# A nanobody against a phage gp6-like head-tail connector protein

This site poses a mixed chemical problem: a strand offers backbone hydrogen bonds, nearby helices present hydrophobic side chains, and acidic residues lie alongside both. It belongs to a phage gp6-like head-tail connector protein from bacteria.

Target sequence: MAITYEENRATFASVIYEDEVVSFRDFLQGCAGDEVIFNFSECEDVHLAVLQLIMAYKKNYAVSYEFGDSKKLFQQVLEGFDTSENHCN

Starting nanobody: ELQLVESGGGLVQAGGSLTVSCAASGDPAIYLKMGWSRQAPGKERELVAEIFMYGKINYADTVKGRFTISRDNAKNTLYLQMNSLKPEDTAMYYCAAVTFSRLHFSFHWGQGTQVTVSG

The two are predicted to dock like this:
């Protein structure tokens, strides 16, 4: 699997296709109430549905992201996707 | 497949100016955000400047007032104009982009262009 799961941590590697969505949803349901850490350090490409699940979880529970230094540009896209800091509100 | 190709790096004297460019392939409309990061030897990579699809621009505090980011959509090219250069600006400069196409977000980096500022 391109998504690896640990205690309240999901690590995204390489390309994340739509076929990962069900397992990711189930993982988040199992974590409900806890902070979840999303590591994108090795992620090159991710399906929109994965990000939609993260945003839905974030509405009720704490999330944090790990990008590594080379992916800091992506961090602001994720944060702006939810809140429209990109002035597309 | 998408490519980001940097150019324009070189050796420049302190107080001088230099423009680096990043040629991006593909449809300009898929580029949600583009930006420049830099990495000096022995240091962590830092974000220098970024420009969003809708025109919002952010700069690192260390370059505000000296550097200007711009994007030419017709040429699908990103620029960083660097003025009043300091030895501390010496680094490998990397172009980066986030794209959205076919329901996927993708992250792209170039191989970098070296900027060396001698005092």
């Amino acid at each position: 699997m391109a998504i690896t799961y640990e205690e309240n941590r999901a690590t995204f590697a390489s390309v994340i296709y739509e076929d990962e969505v069900v397992s990711f949803r189930d993982f988040l349901q199992g974590c409900a109430g806890d902070e979840v850490i999303f590591n994108f350090s090795e992620c090159e490409d991710v399906h929109l549905a994965v990000l939609q699940l993260i945003m839905a979880y974030k509405k009720n529970y704490a999330v944090s992201y790990e990008f590594g230094d080379s992916k800091k540009l992506f961090q602001q896209v994720l944060e702006g996707f939810d809140t429209s800091e990109n002035h597309c509100n | 497949e998408l490519q980001l190709v940097e150019s324009g790096g070189g050796l420049v004297q302190a107080g001088g100016s230099l423009t680096v460019s990043c040629a991006a392939s593909g449809d300009p409309a898929i580029y949600l955000k583009m930006g420049w990061s830099r990495q000096a030897p022995g240091k962590e990579r830092e974000l220098v400047a970024e420009i969003f699809m809708y025109g919002k621009i952010n700069y690192a505090d260390t370059v505000k007032g000296r550097f200007t980011i711009s994007r030419d959509n017709a040429k699908n090219t990103l620029y960083l104009q660097m003025n009043s250069l300091k030895p501390e600006d010496t680094a490998m400069y990397y172009c980066a982009a986030v794209t959205f196409s076919r329901l996927h977000f993708s992250f792209h980096w170039g191989q970098g262009t070296q900027v060396t500022v001698s005092g």

All structures and binding effects described here are computed predictions rather than measurements. Numbering runs sequentially along each chain, not by an antibody scheme. Each variant is built on and compared with the reference, the best design so far, which changes only where stated.

## 1. F52L/H104R/S106A

In the binder's CDR3 loop, His104 lies against target Tyr17, Val46 and His47, and both it and Ser106 hydrogen-bond to target Asp45. Phe52, in CDR2, has no stable contact. Computed against the reference, the combination is negative for binding.

Arg104 forms a salt bridge with target Asp45 and a hydrogen bond to the Ile16 backbone, but leaves Val46 and His47. Ala106 loses serine's hydrogen bond, and binder Lys33 loses one to the target Leu73 backbone. Together, these losses may outweigh the new bonds.

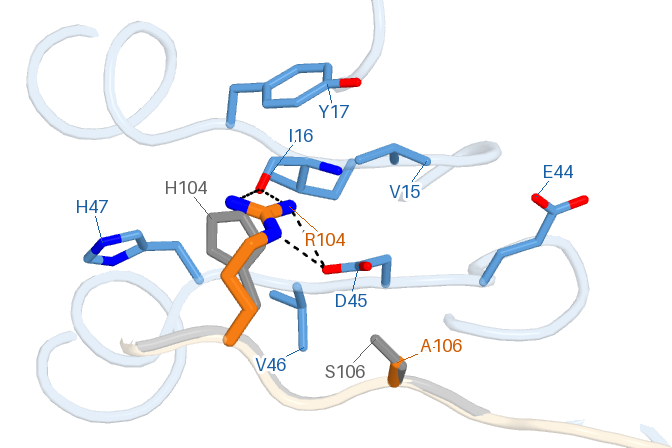
H104R/S106A near target Ile16, Tyr17 and Asp45, with old side chains gray, new ones orange and target residues blue. Throughout, dashed lines are the polar contacts of just the one model drawn; the text counts only contacts that most of the models share.

## 2. K33Y/E50H/F107K

Binder Lys33 touches target Leu73 and Val77, Glu50 grazes Leu73 and Gln76, and Phe107 rests on Cys43, Glu44 and Phe74. With these swaps, predicted binding weakens sharply.

No reliable pose emerges. Placing a charge against target Phe74 could be costly, but the three effects cannot be separated.

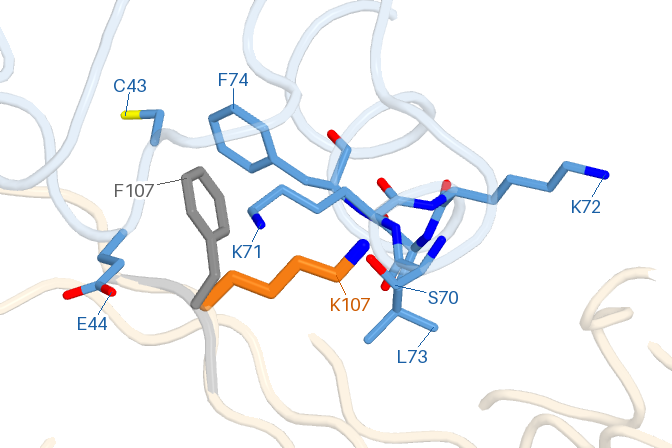
F107K, overlaid on the reference pose, near target Cys43, Glu44 and Phe74.

## 3. Y54L/V98M/H104Y

Binder Val98 sits against target Leu73, Phe74 and Val77, His104 bonds to Asp45, and Tyr54 has no lasting partner. These swaps in the binder are expected to lower affinity greatly.

The complex cannot be modelled with confidence. Larger side chains at two contact positions may crowd the interface.

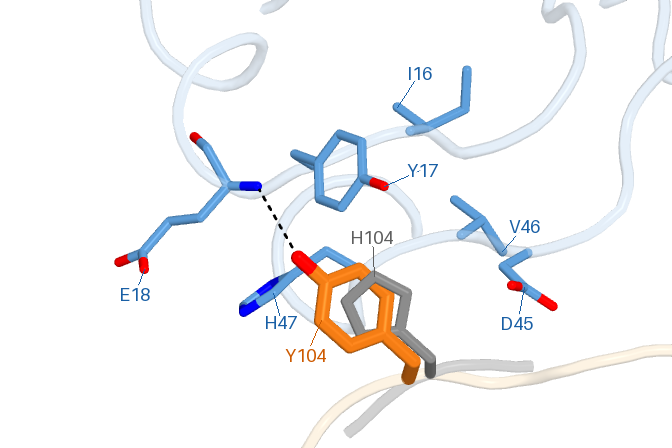
H104Y beside target Tyr17, Asp45 and His47.

## 4. Y54M/S106L

Of these two binder positions, only Ser106 has a steady contact, its hydrogen bond to target Asp45. Here the pair lowers predicted binding steeply.

The resulting geometry is uncertain. Branched leucine may fit poorly beside the target strand, although neither swap is tested alone.

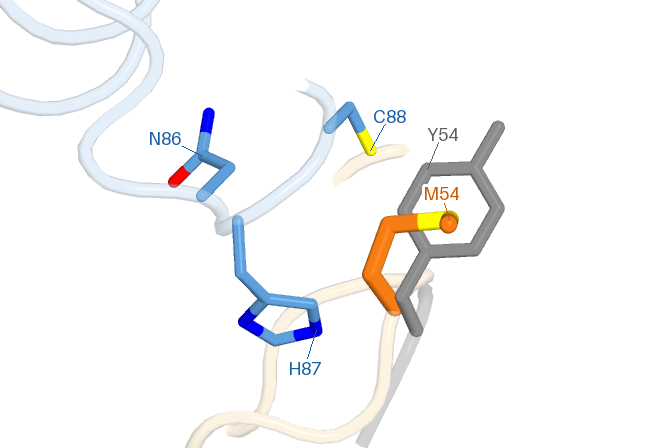
Y54M, overlaid on the reference pose, near target Asn86, His87 and Cys88.

## 5. L103I

Binder Leu103 leans on target His47 and shares a backbone hydrogen bond with Leu48. L103I is a large predicted loss for binding.

There is no dependable pose to inspect. Isoleucine matches leucine in size but branches closer to the backbone, which may disturb the pairing of the two chains.

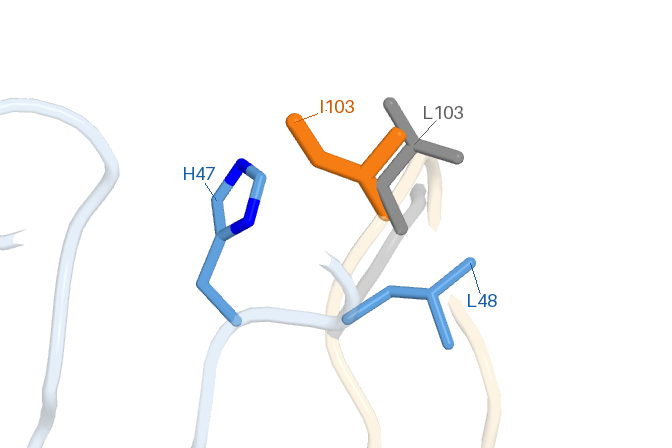
L103I beside target His47 and Leu48.

## 6. F107N

Binder Phe107 covers target Cys43 and Phe74 while its backbone bonds to that of target Glu44. Computed against the reference, F107N is strongly negative for binding.

The binder finds no convincing placement. A small polar amide probably cannot supply the hydrophobic contact this patch favors.

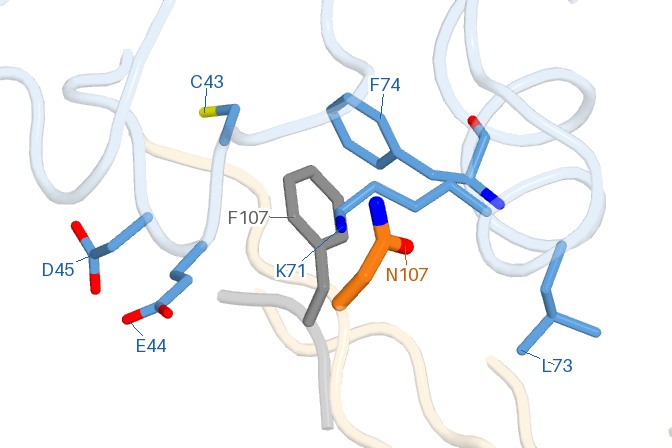
F107N, overlaid on the reference pose, near target Cys43, Glu44 and Phe74.

## 7. V98I/F107Y

Binder Val98 and Phe107 both touch target Phe74. With V98I/F107Y, modelled binding weakens severely.

The swaps add only a methylene and a hydroxyl, yet leave the pose unresolved. One or both positions may have little room to spare.

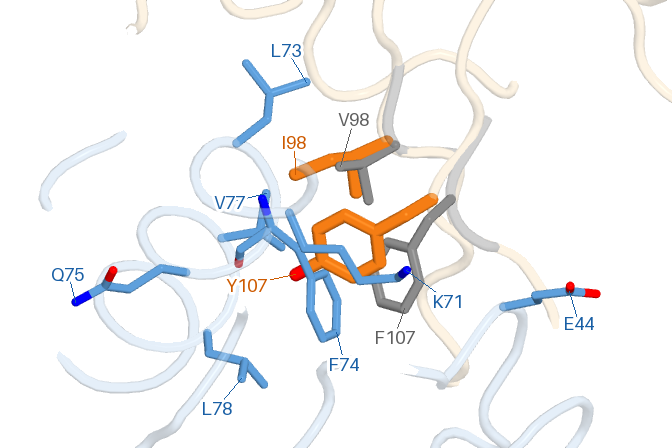
V98I/F107Y, overlaid on the reference pose, near target Leu73, Phe74 and Val77.

## 8. H104R

Binder His104, which spans target Tyr17 and Asp45 through His47, now changes alone. H104R is expected to lower affinity for the target.

Arginine forms a salt bridge with target Asp45 but loses Val46, and binder Trp109 parts from target Lys71. Histidine's compact fit seems worth more than a complementary charge.

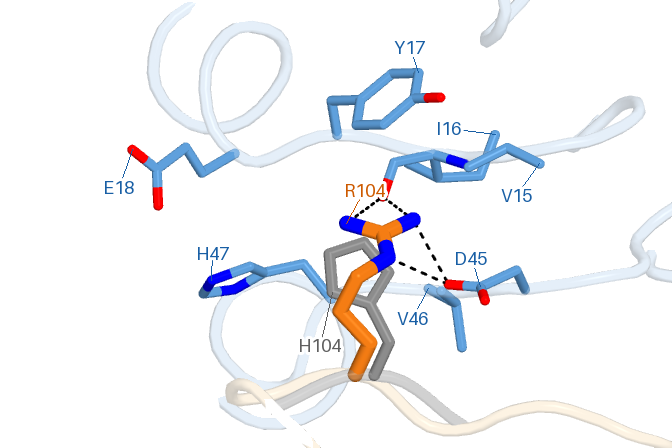
H104R beside target Tyr17, Asp45, Val46 and His47.

## 9. Y54S

Binder Tyr54 makes no persistent contact with the target. Here Y54S keeps predicted binding about steady.

Serine makes none either, suggesting that the ring contributes little. The swap is not carried forward.

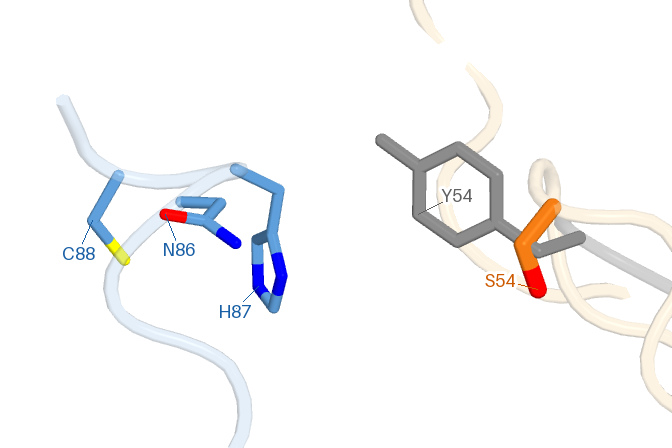
Y54S near target Asn86, His87 and Cys88.

## 10. E50D/F52L/Y54R

Among these CDR2 residues only Glu50 reaches the target, brushing Leu73 and Gln76. The triple swap is a predicted gain for binding and becomes the reference.

Asp50 settles against target Leu73, while binder Lys33 loses its hydrogen bond to that residue's backbone. Leu52 and Arg54 have no steady partners. The shorter acid may fit better, but no single swap can take the credit.

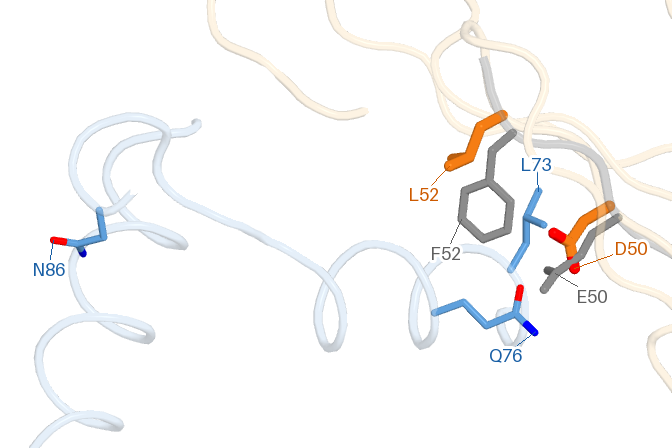
E50D/F52L with target Leu73, Gln76 and Asn86.

## 11. L52D

Binder Leu52 has no regular contact with the target. Computed against the reference, L52D is positive for binding, and it is carried forward.

Asp52 also lacks a partner, though binder Arg45 gains a backbone hydrogen bond with target Asp69. The contacts at position 52 do not explain the improvement.

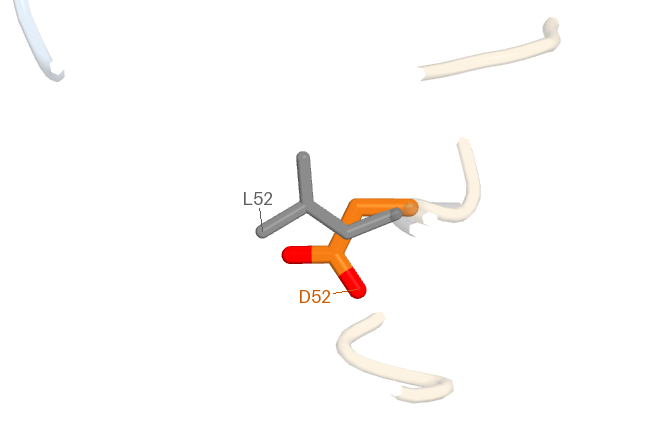
L52D, with no target residue close enough to draw.

## 12. R54Y/F107L

Binder Arg54 has no stable contact, while Phe107 now touches target Cys43, Glu44, Lys71 and Phe74. With R54Y/F107L, predicted binding improves, giving a new reference.

Leu107 keeps the backbone bond to target Glu44 and the packing against Lys71 and Phe74, and binder Phe105 now reaches target Leu78. Binder Arg45, Asp50 and Trp109 lose links to target Asp69, Gln76 and Ser70, respectively. A smaller hydrophobe may let CDR3 seat better, though the restored Tyr54 could also contribute.

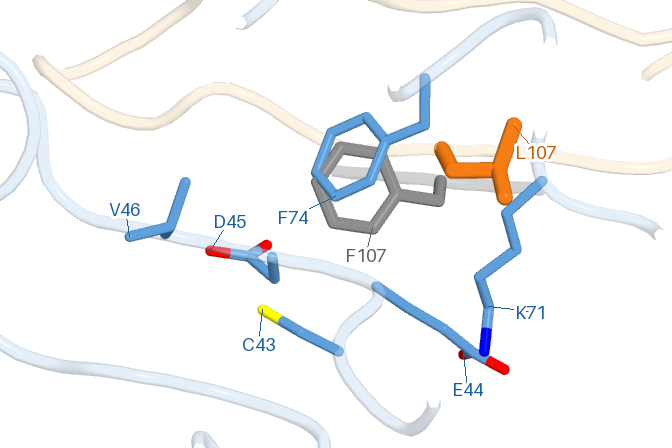
F107L beside target Glu44, Lys71 and Phe74.

## 13. A97G/S106M

Binder Ala97 skims target Leu73, and Ser106 hydrogen-bonds to Asp45. These swaps are expected to leave affinity essentially intact, and neither is kept.

Gly97 remains marginal, while Met106 lies against target Asp45. Packing by this flexible, unbranched chain may offset the lost hydrogen bond.

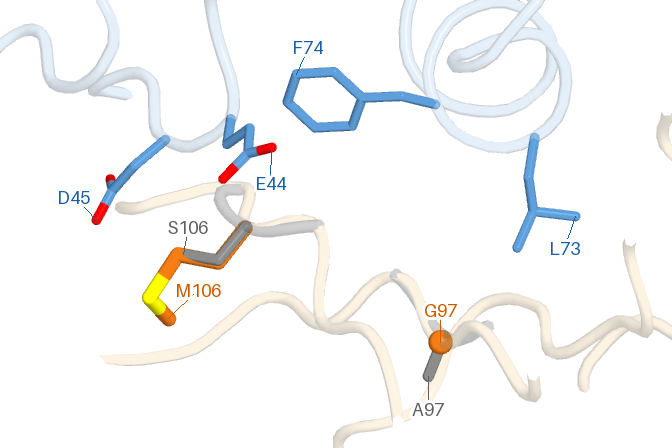
A97G/S106M near target Asp45 and Leu73.

## 14. V98A/H104W

Binder Val98 contacts target Leu73, Phe74 and Val77, while His104 lies along Tyr17 and the strand. Here the two swaps lower modelled binding sharply.

Ala98 retains only target Val77. Trp104 reaches target Ile16 but gives up Tyr17 and the hydrogen bond to Asp45. Binder Leu32, Leu103 and Phe105 gain packing, apparently too little to compensate.

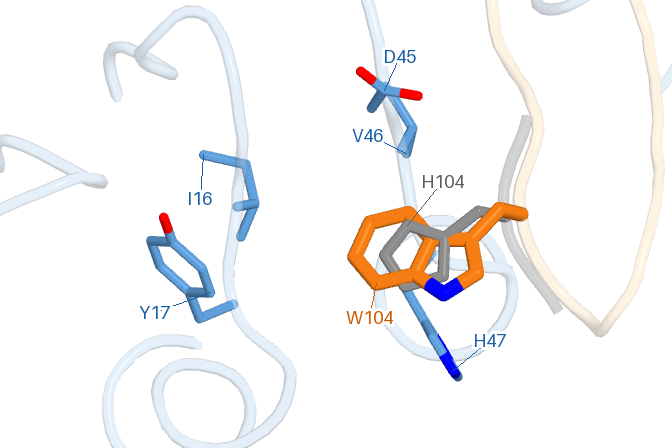
H104W beside target Ile16, Tyr17 and Asp45.

## 15. F100L

Binder Phe100 rests against target Leu48. F100L is predicted to be roughly binding-neutral and is not adopted.

Leu100 holds no steady contact. The ring may be dispensable because binder Phe105 also covers target Leu48.

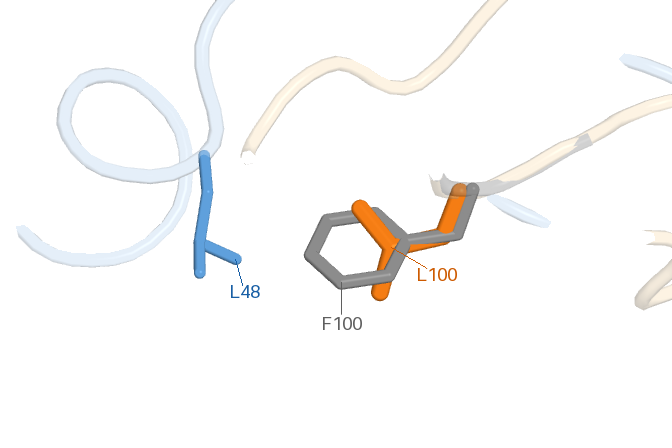
F100L near target Leu48.

## 16. A97G/V98L/F105Y

Binder Ala97 grazes target Leu73, and Val98 meets Leu73, Phe74 and Val77. Phe105 pairs with the target Val46 backbone and nestles among Leu48, Leu51, Val77, Leu78 and Phe81. Computed against the reference, the set is strongly negative for binding.

No trustworthy pose results. A hydroxyl in these nonpolar surroundings, extra bulk at position 98, or a loop loosened by glycine could each contribute.

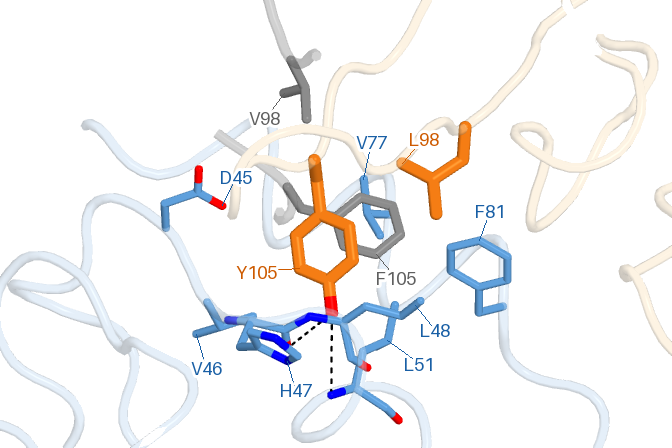
V98L/F105Y near target Leu48, Leu51, Val77 and Phe81.

## What the site asks of a binder

The best design is variant 12, which carries E50D/F52D/F107L relative to the start and is predicted to bind far better.

Final sequence: ELQLVESGGGLVQAGGSLTVSCAASGDPAIYLKMGWSRQAPGKERELVADIDMYGKINYADTVKGRFTISRDNAKNTLYLQMNSLKPEDTAMYYCAAVTFSRLHFSLHWGQGTQVTVSG

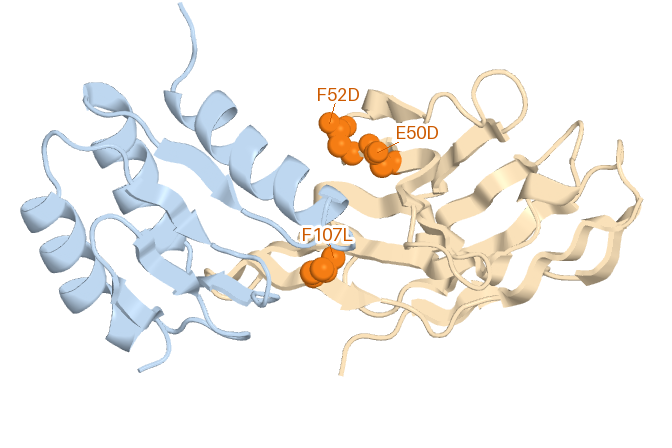
The whole final complex, with the target pale blue, the binder pale orange and side chains that differ from the start as orange spheres.

The predictions favor an interface carried by CDR3, with the backbones of binder residues 103, 105 and 107 bonded to target Leu48, Val46 and Glu44. They prefer leucine at 103 and histidine at 104, where it both packs and bonds to target Asp45. Against the target helices they favor closely fitting hydrophobes: valine at 98, phenylalanine at 105 and leucine at 107. In CDR2 they favor aspartate at 52 and perhaps at 50, for reasons the contacts leave unclear.

Binder positions 54, 97, 100 and 106 tolerate some change. The predictions argue against isoleucine at 103, arginine at 104 and polar residues at 107. On the less direct evidence of combined swaps, they also discourage resizing Val98, larger rings at 104, tyrosine at 105 and leucine at 106.